# Designing a minibinder for a nucleoside diphosphate kinase regulator

A tryptophan on a strand, offering both a broad ring and a hydrogen-bond donor, is the most distinctive residue of this site. The target is the nucleoside diphosphate kinase regulator from Polyangia, possibly one domain of it, and the binder is a helical protein of 64 residues. Every structure and outcome here is a model's prediction, and none has been checked by experiment.

Target sequence: MSSPPIVVSVEDRDRLSRLIEQTATAIAESLEVELDRARVLPSHDVPPNVVVMNSDIEYEDTTTGQRRRVRLVYPSDANTTDGRISVLAPLGCALLGLQVGHEIDWRMPGGVRRLRVLGVTPPARKED

Starting binder: SREEDVELFKDQEEALIENGVKPGFISPEEAERKLEKAYENVKGDPKAEQYYKSLKARIEALKQ

In silico complex, binder last:
């Protein structure tokens, strides 16, 4: 991808780096490139409208107006039935680090779909 | 929307195999259970059935 650097939290960067080291797929290599150029921030400094790990994302197909809600998760937490999509699957990888209003292309057998992020709900914070 | 559901099914279950089962994070048996559950959402679609059969065979090969 030749878009601007994504924003990621320190915690997400660290955990994603470990995942990538243990995974040998083209998507993992692509994600590694994005993480190497990412703007890394403390979790509390990441804007709430940015897609981070474990956030809920509402997006729309800009051609049809159809909307879908998904949660971006690590692979072991993925569950298609519950809308939890893996960061190491094509859509999940493309969503990481986007913000509300950003668009991506999603390549499907019937053609390329243009998706726009409508909303991001950050994960619940853990209390110390 | 149906096309989206089928393609999400394929992409997510394929990722589970490549990034979960092969590295050893998830057993082939657990991946098969997840595949069966996910397939119910798209059952009846000919393309989904084609994907399902291929994905199931890949998981079986990893059970050794």
């Amino acid at each position: 991808m030749s878009s601007p650097p994504i924003v990621v939290s320190v915690e997400d960067r660290d955990r994603l780096s470990r995942l990538i080291e243990q995974t040998a797929t083209a998507i993992a290599e692509s994600l590694e490139v994005e993480l190497d150029r990412a703007r890394v921030l403390p979790s509390h400094d990441v804007p709430p409208n940015v897609v981070v790990m474990n956030s809920d994302i509402e997006y729309e197909d800009t051609t049809t107006g159809q909307r879908r809600r998904v949660r971006l998760v690590y692979p072991s937490d993925a569950n298609t039935t519950d809308g939890r999509i893996s960061v190491l699957a094509p859509l999940g990888c493309a969503l990481l680090g986007l913000q509300v209003g950003h668009e991506i292309d999603w390549r499907m057998p019937g053609g390329v779909r243009r998706l726009r992020v409508l909303g991001v709900t950050p994960p619940a914070r853990k209390e110390d | 929307s149906r096309e989206e559901d089928v393609e999400l099914f394929k992409d997510q279950e394929e990722a589970l195999i490549e990034n979960g089962v092969k590295p050893g994070f998830i057993s082939p048996e657990e991946a098969e259970r997840k595949l069966e559950k996910a397939y119910e959402n798209v059952k009846g679609d000919p393309k989904a059935e084609q994907y399902y059969k291929s994905l199931k065979a890949r998981i079986e090969a990893l059970k050794q």

The binder's first helix lies along the target's Trp106, Met108 and Pro90, while its second reaches target residues 76 to 81. Each trial makes substitutions in the binder and compares the result with the incumbent, the best design so far.

Trial 1. Problem: What do Glu3Asp and Phe9Gly do in the first helix? Solution: They are expected to hurt, so the starting design stays. Glu3 lies against target Met108 and forms a salt bridge with Arg113, while Phe9 grazes target Thr80. The variant has no reliable pose. Aspartate may fall short of the arginine, or glycine may loosen the helix.

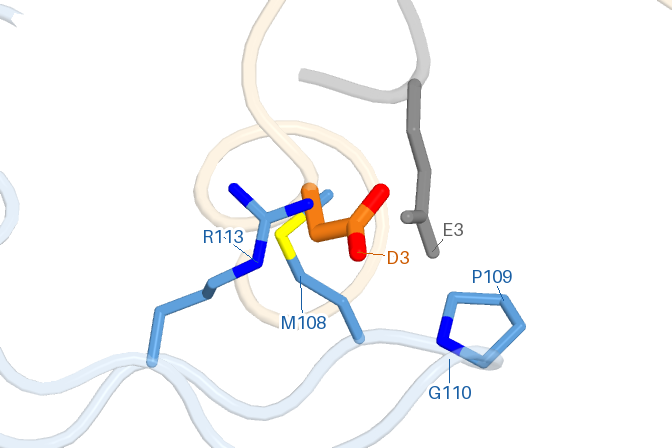
Glu3Asp overlaid on the earlier pose near target Met108 and Arg113, with the old side chain gray, the new one orange and target residues blue. In every panel, a dashed line is a polar contact in that particular model; only those that persist from model to model count as bonds in the text.

Trial 2. Problem: How does Asp11Glu fare in the same helix? Solution: It is expected to help and becomes the incumbent. Asp11 only rests on target Pro90. Glu11 keeps that contact, packs against target Trp106, and hydrogen-bonds to both Trp106 and the Leu91 backbone. One extra methylene apparently brings the carboxylate within reach of these donors.

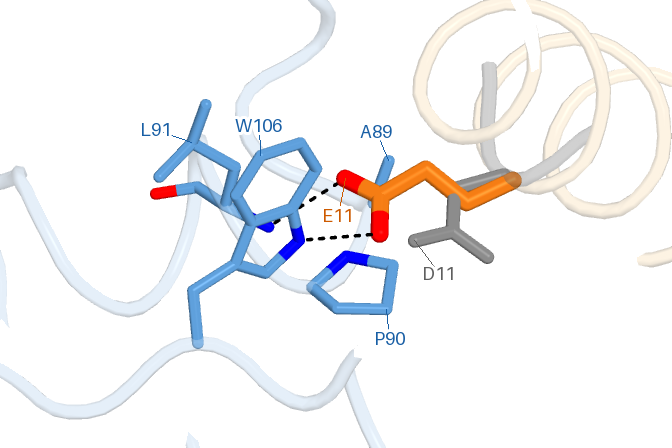
Asp11Glu with target Pro90, Leu91 and Trp106.

Trial 3. Problem: What follows from Glu11Asn with Phe25Tyr? Solution: A weaker binder is expected, and neither is kept. No dependable pose emerges. Asparagine is shorter and neutral, so it may miss Glu11's hydrogen bonds, though the hydroxyl added to loop residue 25, beside target Gln22, could also matter.

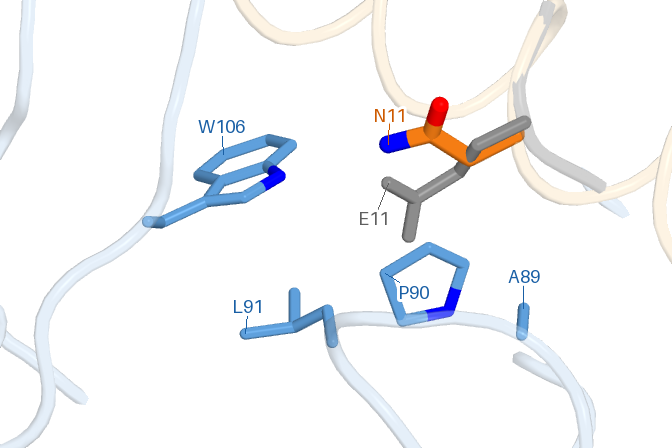
Glu11Asn with target Pro90, Leu91 and Trp106.

Trial 4. Problem: How do Glu7Leu and Glu11Lys compare? Solution: They are expected to hurt badly and are dropped. Glu7 lies against target Met108 and Pro109, plausible neighbors for leucine, but the variant cannot be placed with confidence. Lysine is the likelier cause, since its charged amine cannot accept the hydrogen bonds Glu11 does.

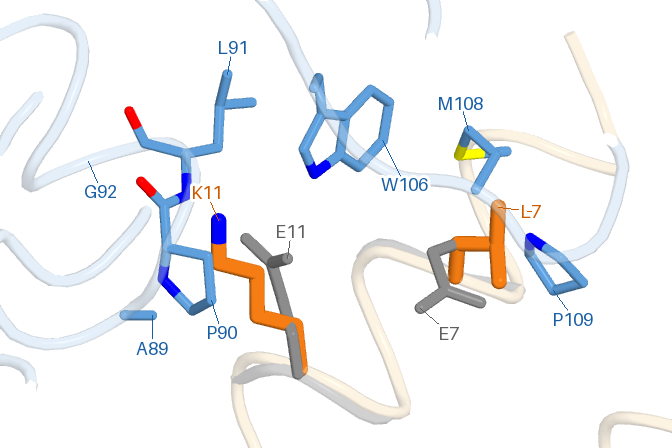
Glu7Leu and Glu11Lys overlaid on the earlier pose near target Leu91, Trp106 and Met108.

Trial 5. Problem: What is the effect of Glu14Asp and Lys37Glu? Solution: This pair is expected to make a stronger binder, and both carry forward. Position 14 has no lasting target contact either way, and position 37, in the second helix, still only brushes target Asn79 and Thr81. Binder Phe25 gains packing on target Leu19, but the contacts offer no clear explanation.

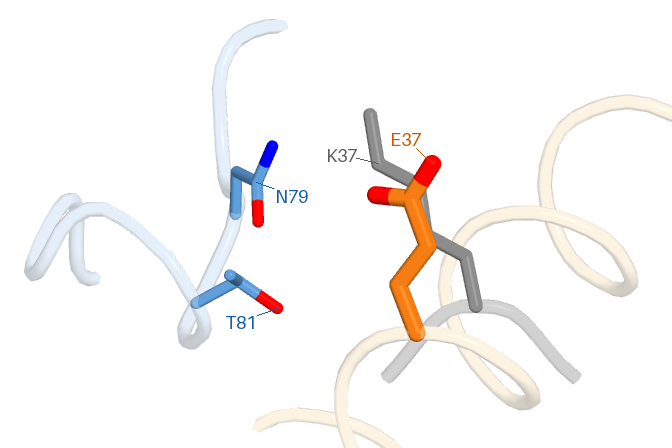
Lys37Glu with target Asn79 and Thr81.

Trial 6. Problem: What happens with Ser1Arg and Leu8Pro? Solution: A much weaker binder is expected, leaving the incumbent in place. Ser1 hydrogen-bonds through its backbone to target Gln66, and Leu8 sits against target Trp106. The variant's pose is uncertain. Proline probably disrupts the helix and removes that packing, although its effect is not isolated.

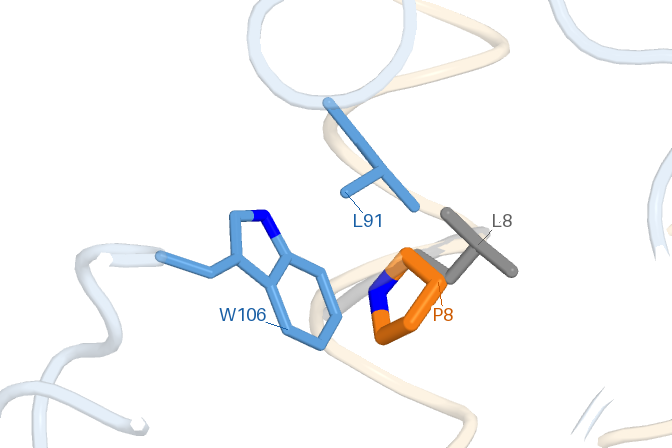
Leu8Pro overlaid on the earlier pose near target Leu91 and Trp106.

Trial 7. Problem: How does Glu18Arg perform, late in the first helix? Solution: It is expected to hurt and is not retained. Both side chains merely skim target Thr25, so the contacts do not explain the result. The reversed charge may act at longer range or within the binder.

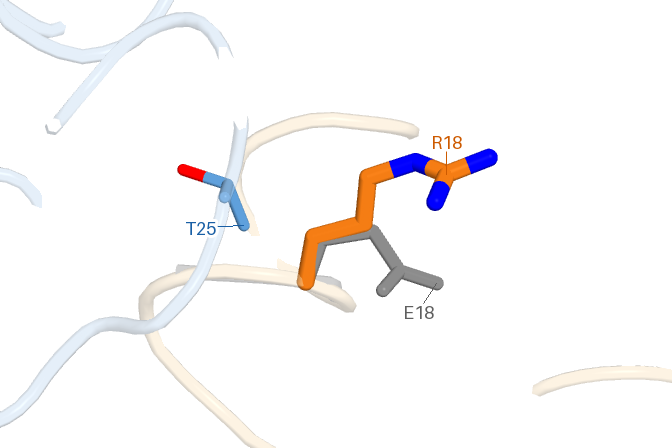
Glu18Arg with target Thr25.

Trial 8. Problem: What do Phe25Leu and Gln50Leu bring? Solution: Together they are expected to help, giving a new incumbent. Phe25 packs against target Leu19 and Gln22, which Leu25 touches only lightly. Position 50, in the third helix, stays clear of the target. Binder Glu37 gains a hydrogen bond to target Asn79, while Glu11 loses its packing on Trp106 but keeps the hydrogen bond. The binder may settle differently, and neither substitution can claim the credit.

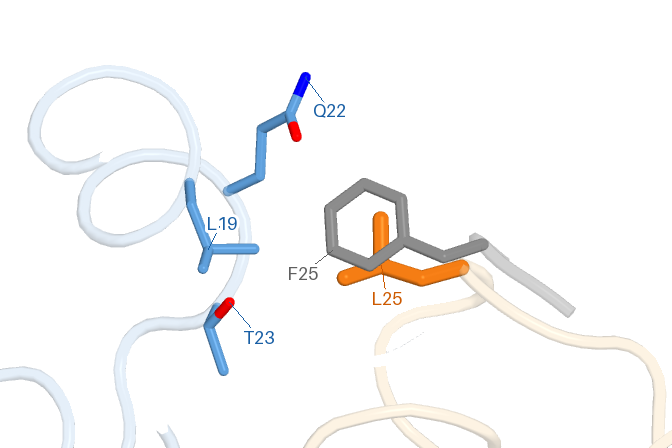
Phe25Leu with target Leu19, Gln22 and Thr23.

Trial 9. Problem: Where do Arg2Leu and Lys53Asn lead? Solution: They are expected to hurt greatly, and the incumbent stands. Neither position, in the first and third helices respectively, holds a target contact before or after. The interface gives no explanation; altered charge or folding is possible.

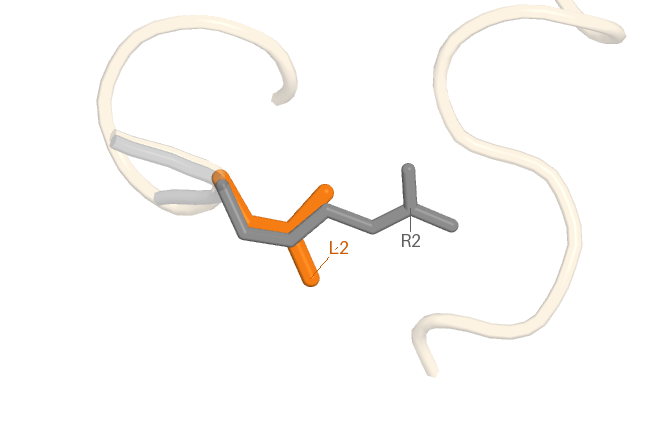
Arg2Leu, with no target residue close enough to draw.

Trial 10. Problem: What results from Gln12Asn and Glu18Asp? Solution: The variant is expected to be a weaker binder and is set aside. Gln12, in the first helix, packs on target Thr80 and Ile85 and hydrogen-bonds to the Ser86 backbone. Asn12 adds a bond to the target's Arg84 backbone but loses Ile85, while position 18 still skims target Thr25. Binder residues 8 and 11 gain packing, yet Asn19 and Lys34 lose bonds to the target backbone at Leu88 and Ala78. The shorter amide may pull the binder out of position.

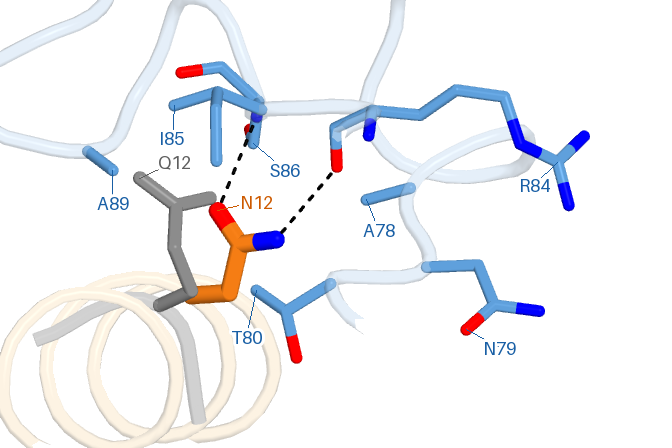
Gln12Asn with target Thr80, Arg84, Ile85 and Ser86.

Trial 11. Problem: How does the design respond to Glu11Ala and Glu37Ala? Solution: They are expected to hurt, so both glutamates stay. Ala11 loses the hydrogen bonds to target Leu91 and Trp106, and Ala37 those to target Asn79 and Thr81. Binder Glu3 also loses its salt bridge to target Arg113. Scattered new contacts apparently cannot make up the difference.

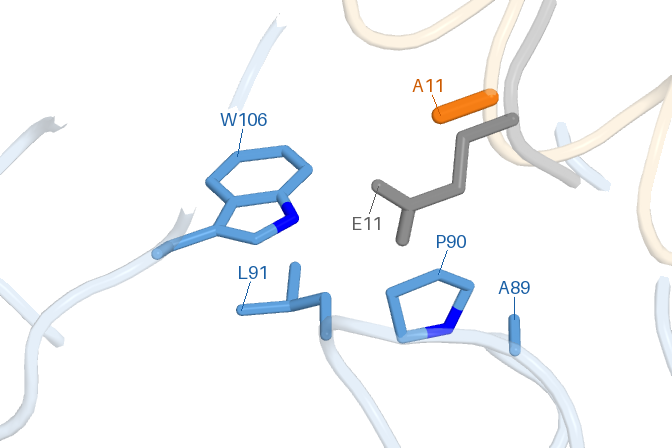
Glu11Ala with target Pro90, Leu91 and Trp106.

Trial 12. Problem: What comes of Asp5Glu with Glu37Ser? Solution: The expected effect is about neutral, and the incumbent remains. In the first helix, Glu5 gives up Asp5's salt bridge to target Arg68. Ser37 trades the hydrogen bond to target Asn79 for one to Thr81 and keeps its backbone bond there. Gains and losses may cancel.

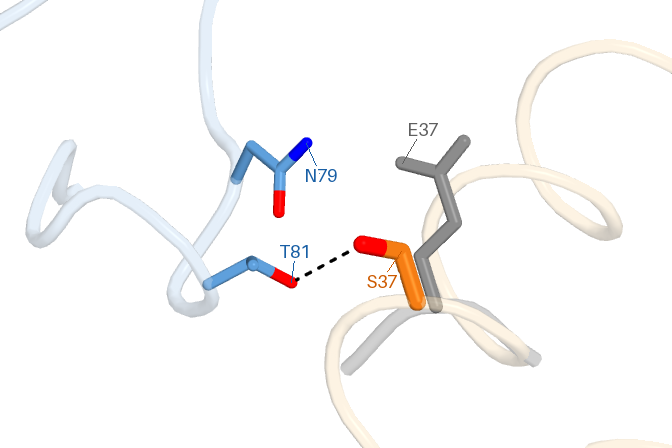
Glu37Ser with target Asn79 and Thr81.

Trial 13. Problem: What does Gln12Leu do alone? Solution: It is expected to make a far weaker binder and is discarded. No trustworthy pose is found. Leucine could in principle pack against target Ile85, but its side chain cannot hydrogen-bond to the Ser86 backbone. Taken with Asn12, this suggests the position needs both length and a polar tip.

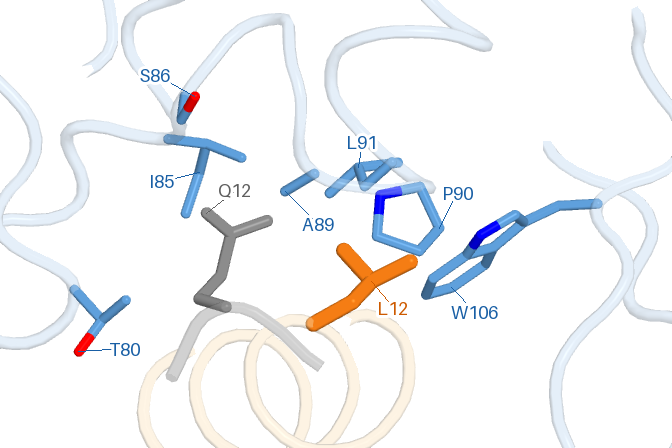
Gln12Leu with target Thr80, Ile85 and Ser86.

Trial 14. Problem: How do Leu8Asp and Glu11Phe fare? Solution: They are expected to hurt severely, and neither carries forward. The binding pose is unresolved. Aspartate would put a charge where Leu8 meets the target's hydrophobic Ile85 and Trp106, and phenylalanine would replace Glu11's acceptors with bulk. Either could be responsible.

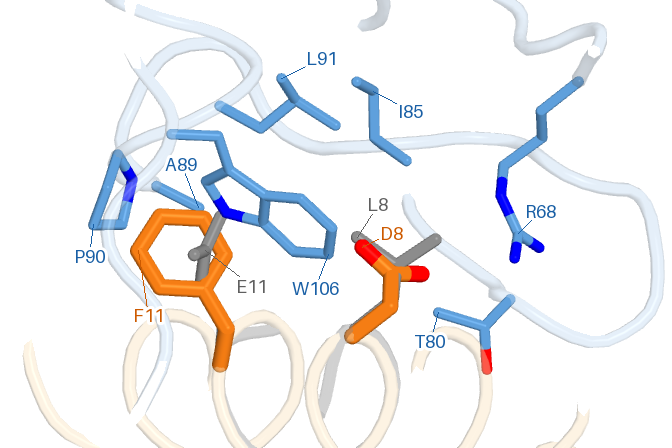
Leu8Asp and Glu11Phe overlaid on the earlier pose near target Ile85, Leu91 and Trp106.

Trial 15. Problem: What about Leu8Asp with Pro23Leu? Solution: The expectation is a much weaker binder, so the incumbent holds. Loop residue Pro23 only grazes target Gln22 and Thr23, and the variant lacks a credible pose. The substitution shared with the previous trial points toward position 8, although losing proline could also reshape the loop.

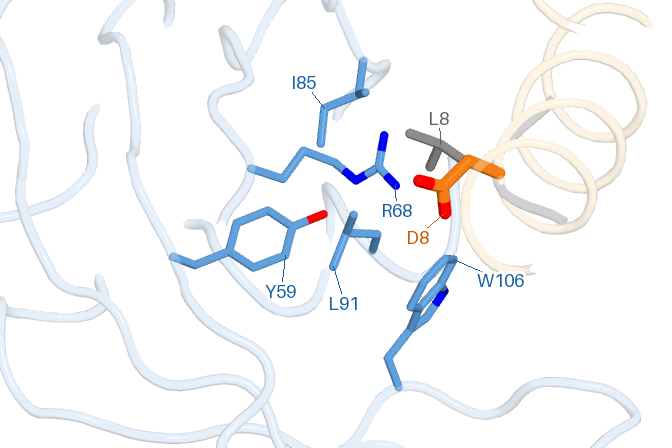
Leu8Asp overlaid on the earlier pose near target Ile85, Leu91 and Trp106.

Trial 16. Problem: What is the outcome of Glu11Arg? Solution: It is expected to hurt sharply and is not adopted. The variant finds no convincing pose. Arginine would present hydrogen-bond donors to the donors of target Trp106 and the Leu91 backbone, so this single substitution supports the need for an acceptor.

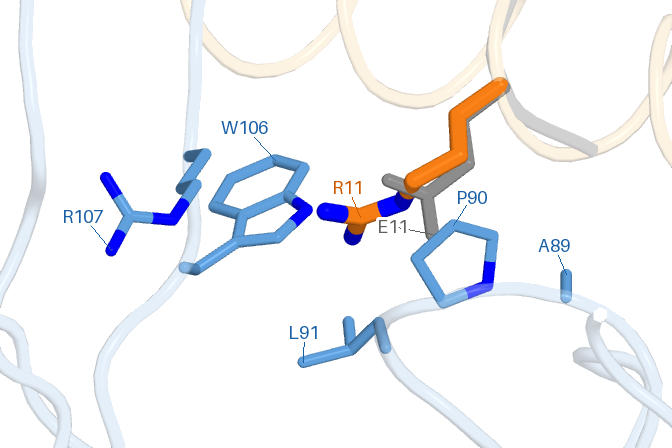
Glu11Arg overlaid on the earlier pose near target Pro90, Leu91 and Trp106.

Trial 17. Problem: What do Ala38Asp and Lys53Asn do together? Solution: A stronger binder is expected, and it becomes the incumbent. Ala38, in the second helix, hardly reaches target Thr80 and Thr81. Asp38 hydrogen-bonds to target Asn79, Thr80 and Thr81, including both threonine backbones, and packs on the first two. Asn53 makes no steady contact, and binder Glu37 now lies near the like-charged target Asp82. A compact carboxylate suits such a donor-rich loop and is the likelier contributor, though it is not tested alone.

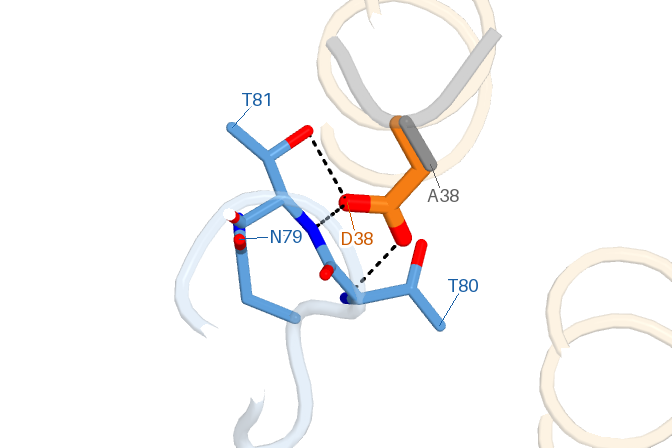
Ala38Asp with target Asn79, Thr80 and Thr81.

Trial 18. Problem: How do Glu7Asp and Glu11Gly compare? Solution: They are expected to hurt considerably and are left out. Asp7 keeps target Met108, exchanges Pro109 for Trp106 and forms a salt bridge with Arg113, while binder Glu3 loses its own. Gly11 only brushes target Ala89 and Pro90. The lost hydrogen bonds at position 11, and perhaps a looser helix, seem to outweigh the new contacts.

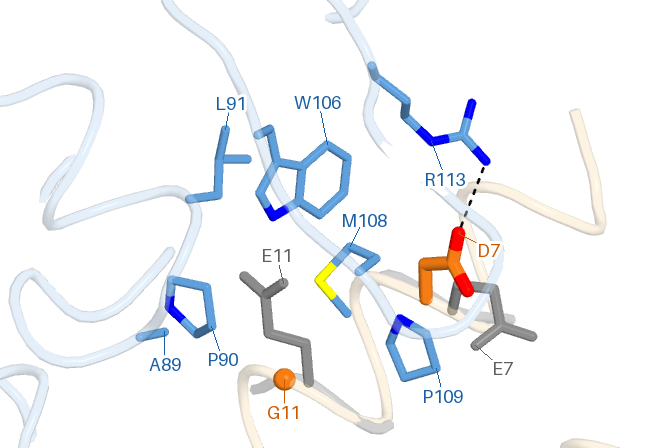
Glu7Asp and Glu11Gly with target Pro90, Trp106, Met108 and Arg113.

Trial 19. Problem: What follows from Lys34Met and Glu37Gln in the second helix? Solution: The result is expected to be a far weaker binder, so the incumbent stays. No pose is well supported. Methionine cannot replace Lys34's hydrogen bonds to the target backbone at Ser76 and Ala78. Glutamine could ease repulsion from target Asp82, making position 34 the likelier cause, though unproven.

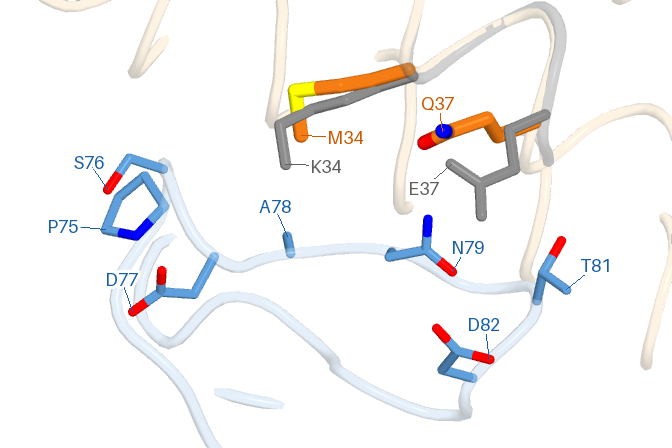
Lys34Met and Glu37Gln overlaid on the earlier pose near target Ser76, Ala78, Asn79 and Asp82.

The best design comes from trial 17 and carries Asp11Glu, Glu14Asp, Phe25Leu, Lys37Glu, Ala38Asp, Gln50Leu and Lys53Asn. It is expected to be a much stronger binder than the start, with a confidently predicted interface.

Final binder: SREEDVELFKEQEDALIENGVKPGLISPEEAERKLEEDYENVKGDPKAELYYNSLKARIEALKQ

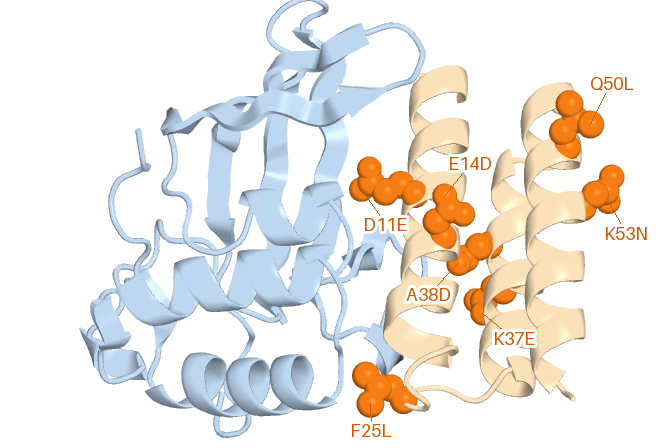
The final complex, with the target pale blue, the binder pale orange and side chains that differ from the start as orange spheres.

The predictions favor a first helix with glutamate at 11, long enough to accept hydrogen bonds from target Trp106 and the Leu91 backbone, and glutamine at 12 to reach the Ser86 backbone. With less direct evidence, they favor leucine at 8 against target Ile85 and Trp106, and acidic residues at 3 to 5 facing target Arg68 and Arg113. In the second helix, they favor lysine at 34 for the target backbone and aspartate at 38 for the Asn79 to Thr81 loop, with a polar residue at 37. They disfavor short, basic or nonpolar residues at 11, leucine at 12, arginine at 18 and, probably, proline or aspartate at 8.